# Mutating a helical minibinder against Candida albicans SSK1

The starting design was a 64-residue helical minibinder with no dependable placement on its target, the response regulatory domain of the oxidative stress response two-component system protein SSK1 from Candida albicans.

Target sequence: SVLVVEDNAINQAILGAFLRKRKIHYQIAKNGQEAIDKWKKGGFHLVLMDIQLPVKSGIEATKEIRHLEKLNRIGVFHENEIGKNVIINEEDRLTSNTFRSPVIIVALTASSNSSVDKTNALTAGCNDYLTKPVNLVWLQNKITEWG

Starting binder: SSSDERFRREIREQLRELIRQLKEARRQGSGRSRDVREIIRDLRDIAREFFGEDSDEIIELLNQ

The two are predicted to dock like this:
């Protein structure tokens, strides 16, 4: 399943239509907090994360998802990164069996000319990026690459 | 309502921009020809989904 994090109804509609034509199951989150809440339920292997979100940005949501993955020991990590004997709060615990590897996060950036946005997305933990309006050839390539 | 008309106008403008990007990719040989053909078909279907019989303008842009 794919989680689309986008507050713009136009982008939601077009991305949704494209994913439906590919017969890809997806859900929409309208802000960073909703993205985290839905992602926590499990079942997503790919997140398309608009980093230009109001309130809780895509950068902040990405960092929180990566932090939660680290706390729950999803993927490879060093003990020095989270400390030994860390006690996980109940709200931070991931219980679904679908969390076998870190989720792939592809950032959706507002401008092709903004190297700062690309650097911030990758530093926050995104695996890749696409510029908006989303180039469908590039989107298809990324779905194939990460899907 | 007037918000529905604005929504449809904005979708049309976004589709025109996506078509422009697709034509540029096609001219430059970017991406696989199979992928470009699939995207053309998808854009036709998307235009019909949002505009029905009013999709002819968008479809003609795709054929150019």
């Amino acid at each position: 399943s794919v989680l689309v994090v986008e507050d713009n109804a136009i982008n939601q509609a077009i991305l949704g239509a494209f994913l439906r034509k590919r017969k890809i199951h997806y859900q929409i989150a309208k802000n960073g907090q909703e993205a985290i809440d839905k992602w926590k339920k499990g079942g997503f292997h790919l997140v398309l994360m608009d980093i230009q979100l109001p309130v809780k940005s895509g950068i902040e949501a990405t960092k929180e998802i990566r932090h939660l993955e680290k706390l729950n020991r999803i993927g490879v990590f060093h003990e020095n990164e989270i400390g030994k004997n860390v006690i996980i709060n109940e709200e931070d615990r991931l219980t679904s069996n679908t969390f076998r590897s870190p989720v792939i996060i592809v950032a959706l950036t507002a401008s092709s000319n903004s190297s700062v946005d690309k650097t911030n997305a990758l530093t926050a933990g995104c695996n890749d990026y696409l510029t908006k309006p989303v180039n469908l050839v590039w989107l298809q390539n990324k779905i194939t690459e990460w899907g | 309502s007037s918000s529905d008309e604005r929504f449809r106008r904005e979708i049309r403008e976004q589709l025109r921009e996506l078509i422009r990007q697709l034509k540029e990719a096609r001219r430059q040989g970017s991406g696989r020809s199979r992928d470009v053909r699939e995207i053309i078909r998808d854009l036709r279907d998307i235009a019909r989904e949002f505009f029905g019989e009013d999709s002819d303008e968008i479809i003609e842009l795709l054929n150019q």

All structures and binding effects here were computed, not measured: each verdict reflects how a modelled interface was judged. Every mutant was built on the running best and compared with it.

## The binder's first and second helices

The first mutant combined E10D in helix 1 with F50Q in helix 2. With the pose unsettled, neither original residue had an identifiable partner on the target. The pair was predicted to bind worse and remained unplaced. Trading an aromatic ring for a polar amide may have removed useful nonpolar surface, but the shortened acid could also have contributed.

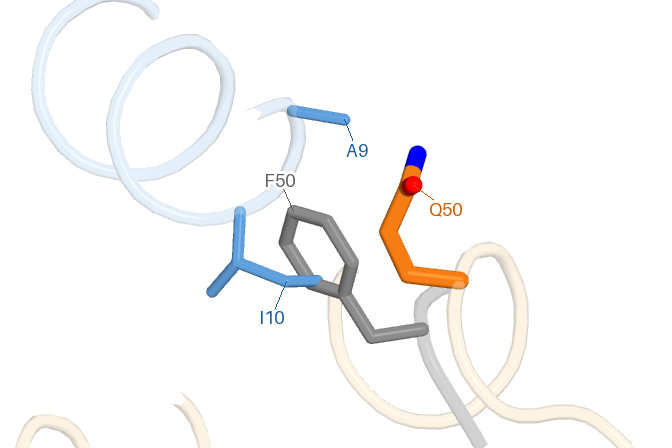
F50Q near target A9 and I10, with the old binder laid onto the new pose; in close-ups the old side chain is gray, the new one orange and the target's residues blue. In every panel, a dashed line is a polar contact in that particular model; the discussion ignores those that don't recur across predictions.

D35H replaced a helix 2 aspartate, which had no known contact, with histidine. Predicted binding stayed about the same. The pose was still uncertain, and the negative charge did not appear to matter much at this stage.

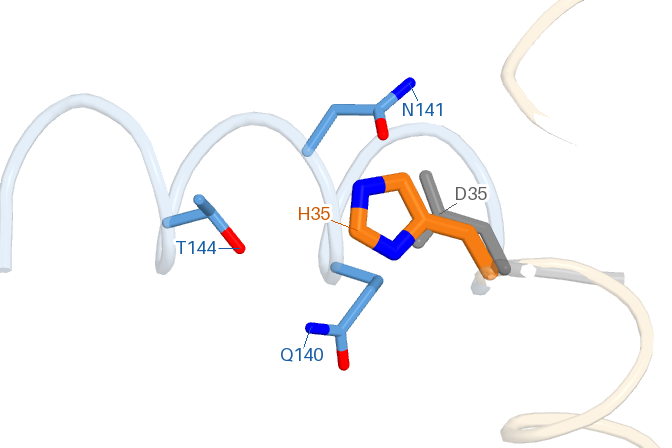
D35H with target Q140, N141 and T144.

The next mutant paired F7Y in helix 1 with D35L, again at positions without assignable contacts. It was predicted to bind worse, with no reliable pose. The indifference to D35H cast some suspicion on the new hydroxyl at position 7, although leucine at 35 need not behave like histidine.

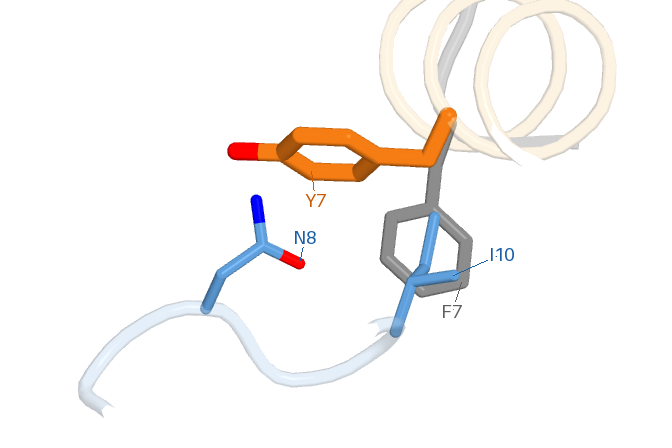
F7Y near target N8 and I10, with the old binder laid onto the new pose.

E38A trimmed a helix 2 glutamate with no established partner down to a methyl group. The mutant was expected to bind about as well as the start. It was no more firmly placed, and the glutamate seemed dispensable.

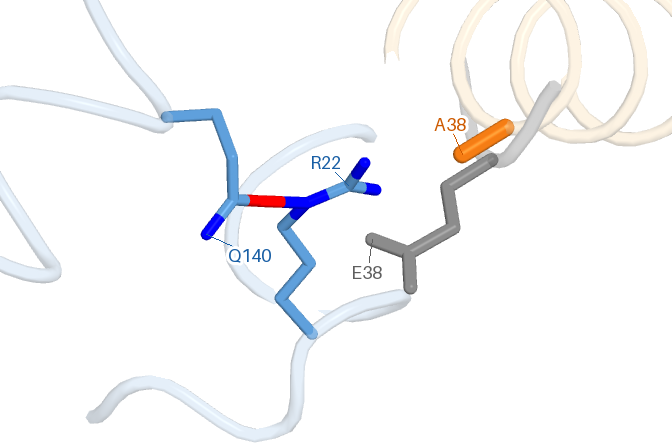
E38A with target R22 and Q140.

F7H and E17L came together in helix 1, where neither old side chain could be tied to the target. The prediction was for worse binding, and the placement stayed unresolved. A smaller, more polar ring at 7 or the lost charge at 17 could have been responsible.

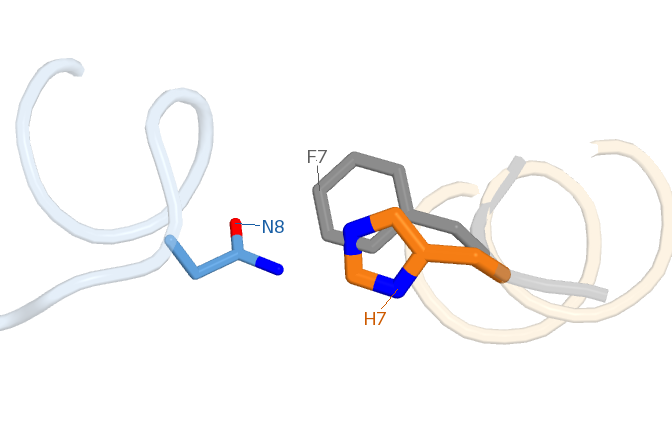
F7H near target N8, with the old binder laid onto the new pose.

F7L then changed the same phenylalanine alone, its contacts still unknown. This mutant was predicted to bind worse. It gave no trustworthy pose, but it did isolate the position: since leucine is also hydrophobic, the ring's size or flat shape probably mattered.

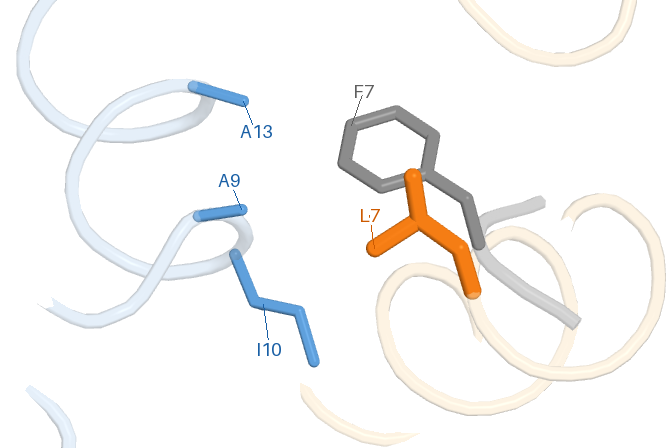
F7L with target A9, I10 and A13.

Q14E added a charge to helix 1 while I39V shortened a helix 2 side chain by one carbon. Neither old residue had a defined contact. Computed binding was essentially unchanged. With the binder still unplaced, two negligible effects could not be told from two that cancelled.

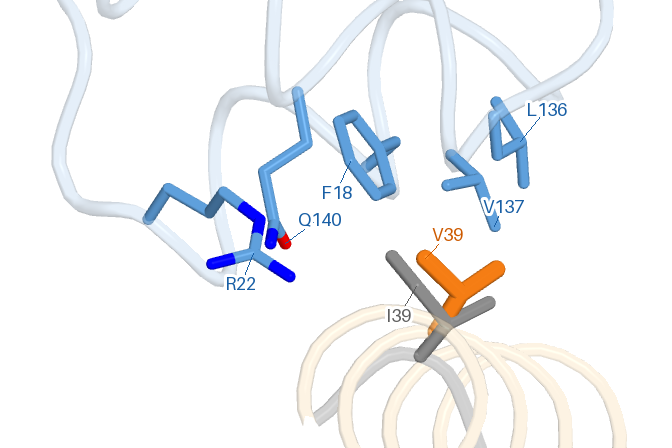
I39V with target F18, R22, L136, V137 and Q140.

Q14L and F50M replaced a helix 1 amide and the helix 2 ring, both without assigned partners, with aliphatic side chains. Together they were predicted to bind worse, and no clear pose emerged. Both mutants lacking F50 had now fallen behind, hinting that the ring was useful, though each carried another mutation.

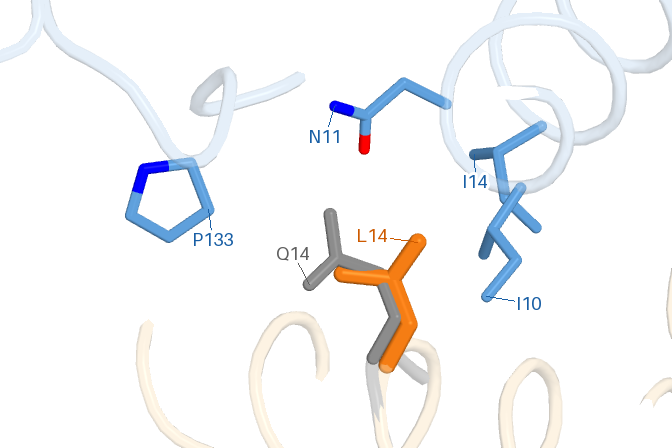
Q14L with target I10, N11, I14 and P133.

## The middle of binder helix 2

E38D kept the charge at position 38 but shortened the side chain, which still had no known partner. There was no appreciable change in predicted binding, and the pose stayed uncertain. Together with E38A, this suggested that neither length nor charge counted for much here.

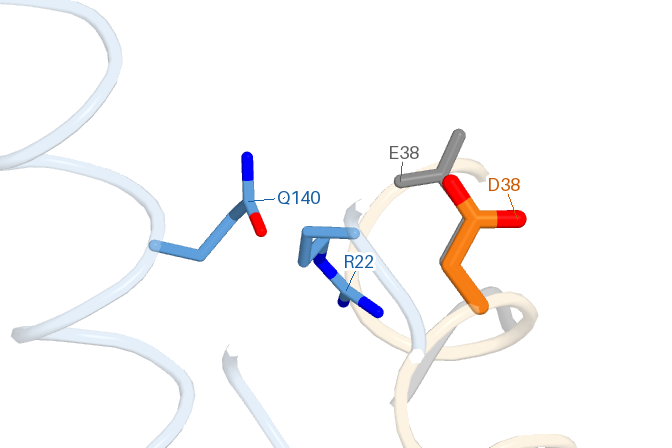
E38D with target R22 and Q140.

I39V returned alongside L43M, one helical turn away; neither original residue had a contact that could be trusted. The mutant was predicted to bind better and became the running best. The binder now had a credible pose, with V39 against target L136 and V137 and M43 against target L136. A smaller branched residue beside a flexible one may have let helix 2 settle onto this nonpolar patch. I39V had made no difference when paired with Q14E, but neither mutation was tested alone on the starting design, so the credit belonged to the pair.

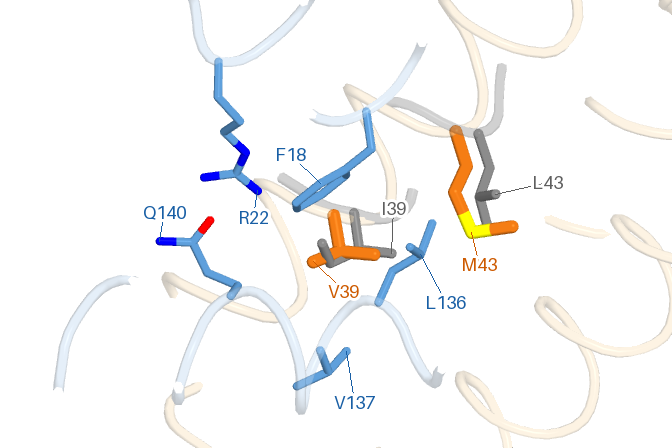
I39V and L43M with target F18, R22, L136, V137 and Q140.

## Along binder helix 1

E10L replaced a glutamate that rested against target I10. Predicted binding improved, and the mutation was carried forward. Binder L10 lay against the same isoleucine, and binder D42 gained contact with target F18. Leucine likely suited this spot because it covered a hydrocarbon side chain without bringing a charge up against it.

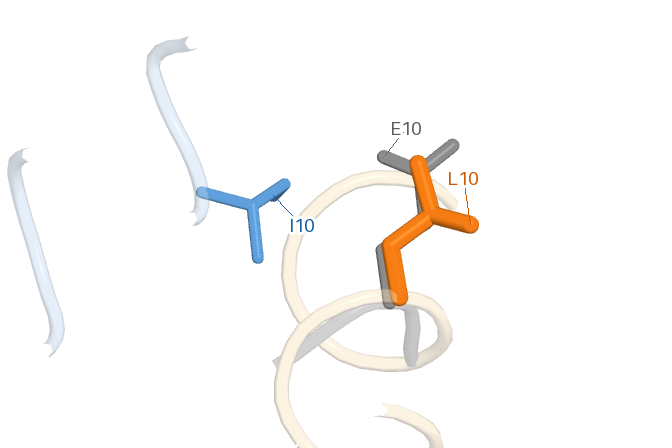
E10L with target I10.

A25M lengthened an alanine, further along helix 1, that had no consistent contact with the target. This mutant was predicted to bind better and took over as the running best. M25 reached target V137 and W138. Elsewhere, binder L15 picked up target I14, while binder D42 stopped packing against target R22. The long, flexible methionine probably buried nonpolar surface that alanine was too short to reach.

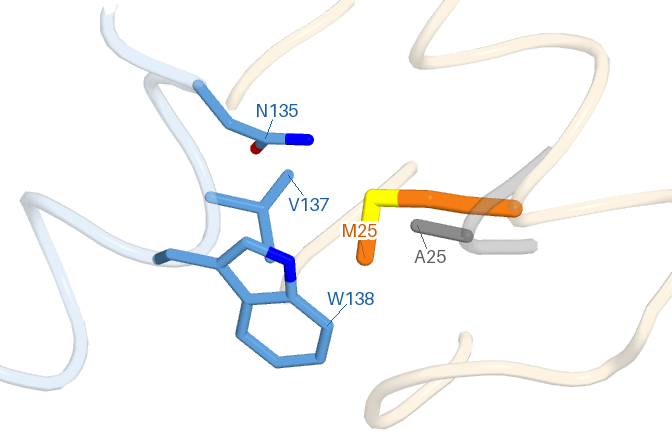
A25M with target N135, V137 and W138.

F7Q put an amide in place of the ring, which in this pose lay across target A9 and I10. Worse binding was predicted. Q7 lost target A9 and only grazed I10. A broad nonpolar face seemed best for covering this patch, an inference that also fitted the earlier setback with leucine.

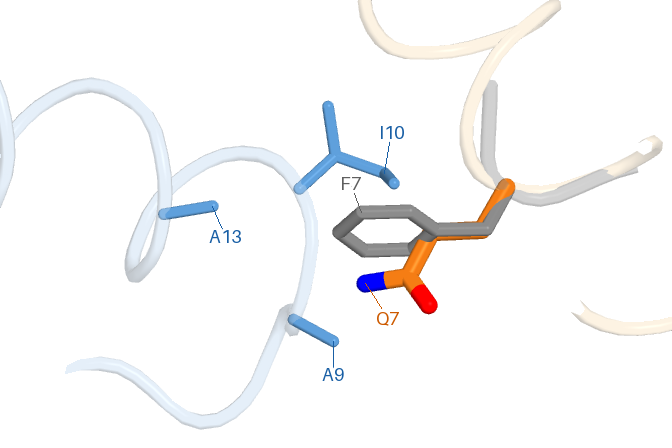
F7Q with target A9, I10 and A13.

## Binder side chains facing the target's helices

M43L restored the original leucine where methionine by now only brushed target L136. The mutant was predicted to bind about equally well, so M43 stayed. L43 packed against target L136, but binder L15 lost its contact with target I14, and the two shifts may have offset each other. In this background, either hydrophobic side chain appeared adequate at 43.

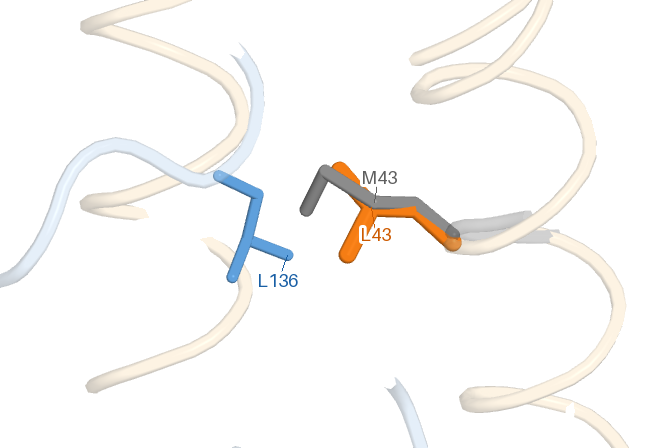
M43L with target L136.

The next mutant carried F7Y, E17D and I46M. In helix 1, F7 had covered target A9 and I10 and E17 had skimmed target P133; in helix 2, I46 had sat against target A17 and F18. The combination was predicted to bind far worse. Y7 kept only target I10, M46 kept only target A17, and D17 still skimmed P133. Binder Q21 gained a hydrogen bond to target N135 and binder F50 gained contact with target I14, apparently without making up the difference. Poorer nonpolar packing at 7 and 46 was a plausible cause, but no single mutation could be blamed.

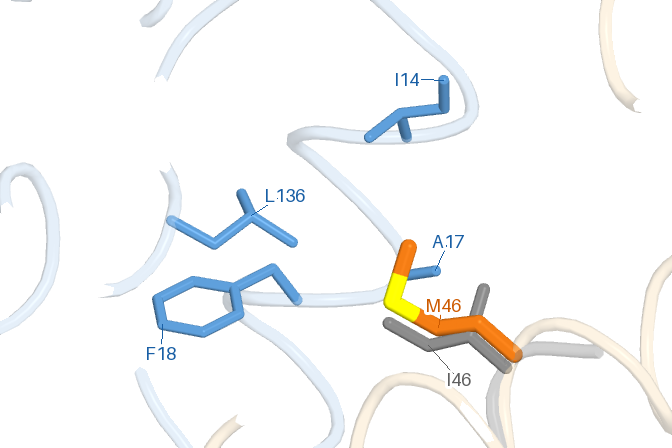
I46M with target I14, A17, F18 and L136.

F50D exchanged the helix 2 ring that lay over target A13 and A17 for a short acid. Predicted binding became far worse. The binder no longer had a reliable pose at all. Alanines leave a shallow nonpolar surface that a large ring can cover, whereas aspartate offers little packing and is costly to pull out of water. F50 therefore looked like an anchor, consistent with the earlier mutants containing glutamine or methionine there.

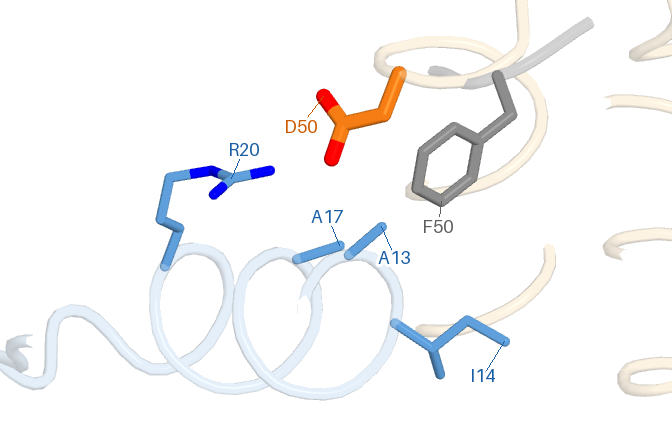
F50D with target A13, I14, A17 and R20, the mutant laid onto the earlier design's pose.

I11V shortened a helix 1 isoleucine that contacted target I10 and I14. The predicted binding hardly moved, and the mutation was not kept. V11 held on to both partners, and binder F7 added target A13. A smaller hydrophobic residue seemed enough to maintain this packing.

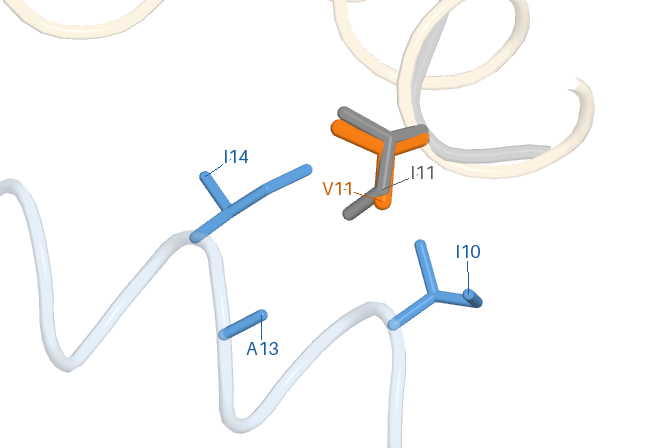
I11V with target I10, A13 and I14.

I11L was combined with V36I in helix 2 and D56S in helix 3. I11 had packed against target I10 and I14, V36 had lightly touched target V137, and D56 had no lasting contact with the target. The mutant was predicted to bind better, and all three mutations were kept. L11 had the same partners, I36 still only brushed V137, and S56 made no steady contact, so the contacts did not explain the gain. Leucine's stronger preference for helices might have helped, but its contribution was not separated from the others.

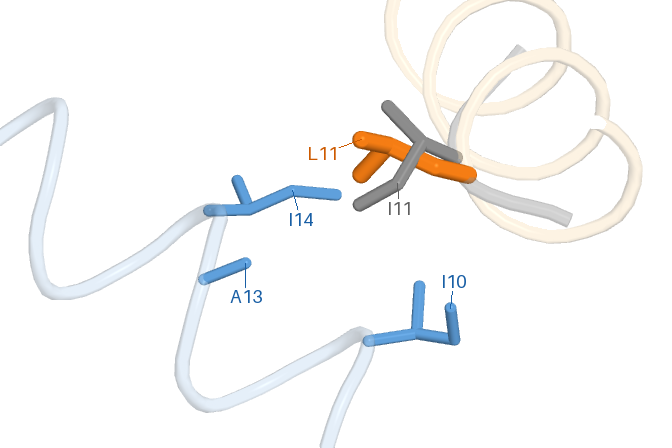
I11L with target I10, A13 and I14.

## The complete interface

That last mutant was the best design overall, carrying E10L, I11L, A25M, V36I, I39V, L43M and D56S. It was predicted to bind far better than the start, and its interface was modelled with confidence.

Final binder: SSSDERFRRLLREQLRELIRQLKEMRRQGSGRSRDIREVIRDMRDIAREFFGEDSSEIIELLNQ

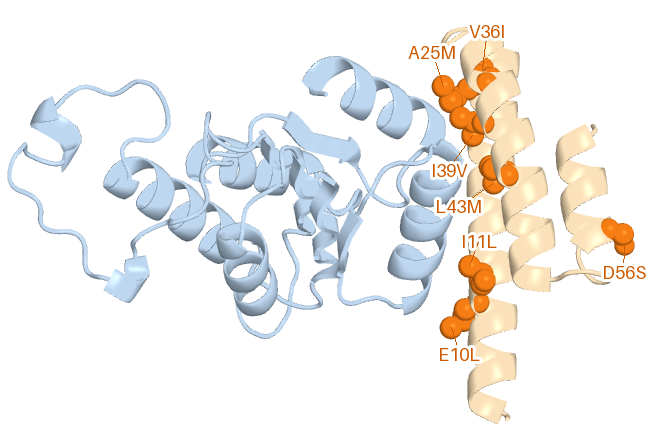
The whole final complex, with the target pale blue, the binder pale orange and the side chains that differ from the start as orange spheres.

## What this target wants from a binder

The predictions favored two helices laid over a largely nonpolar surface, with a phenylalanine on each. Binder F7 covered target A9 and I10, and binder F50 covered target A13 and A17. No mutant that replaced either ring kept pace. Single mutations argued most directly against leucine or glutamine at 7 and aspartate at 50.

Along helix 1, the models favored aliphatic packing around target I10 and I14, supplied by binder L10, L11, L15 and L18, with Q14 also contributing. Leucine was preferred to glutamate at 10, while 11 tolerated valine, isoleucine or leucine. At 25, methionine was preferred to alanine and reached target V137 and W138.

On helix 2, the favored design placed V39 against target L136 and V137, with methionine or leucine at 43 against L136. Binder I46 met target A17, F18 and K21 and looked worth keeping, though it was changed only alongside other positions.

Polar contacts completed the modelled interface. Binder D42, D45 and E49 formed salt bridges with target R22, K21 and R20 respectively, and binder Q21 hydrogen-bonded to the backbone of target P133 while packing against N135. These binder residues were never mutated, so their worth remained untested. Overall, the predictions favored keeping both rings, extending hydrophobic side chains to nonpolar surface within reach, and leaving acids beside the target's basic residues and off its nonpolar patches.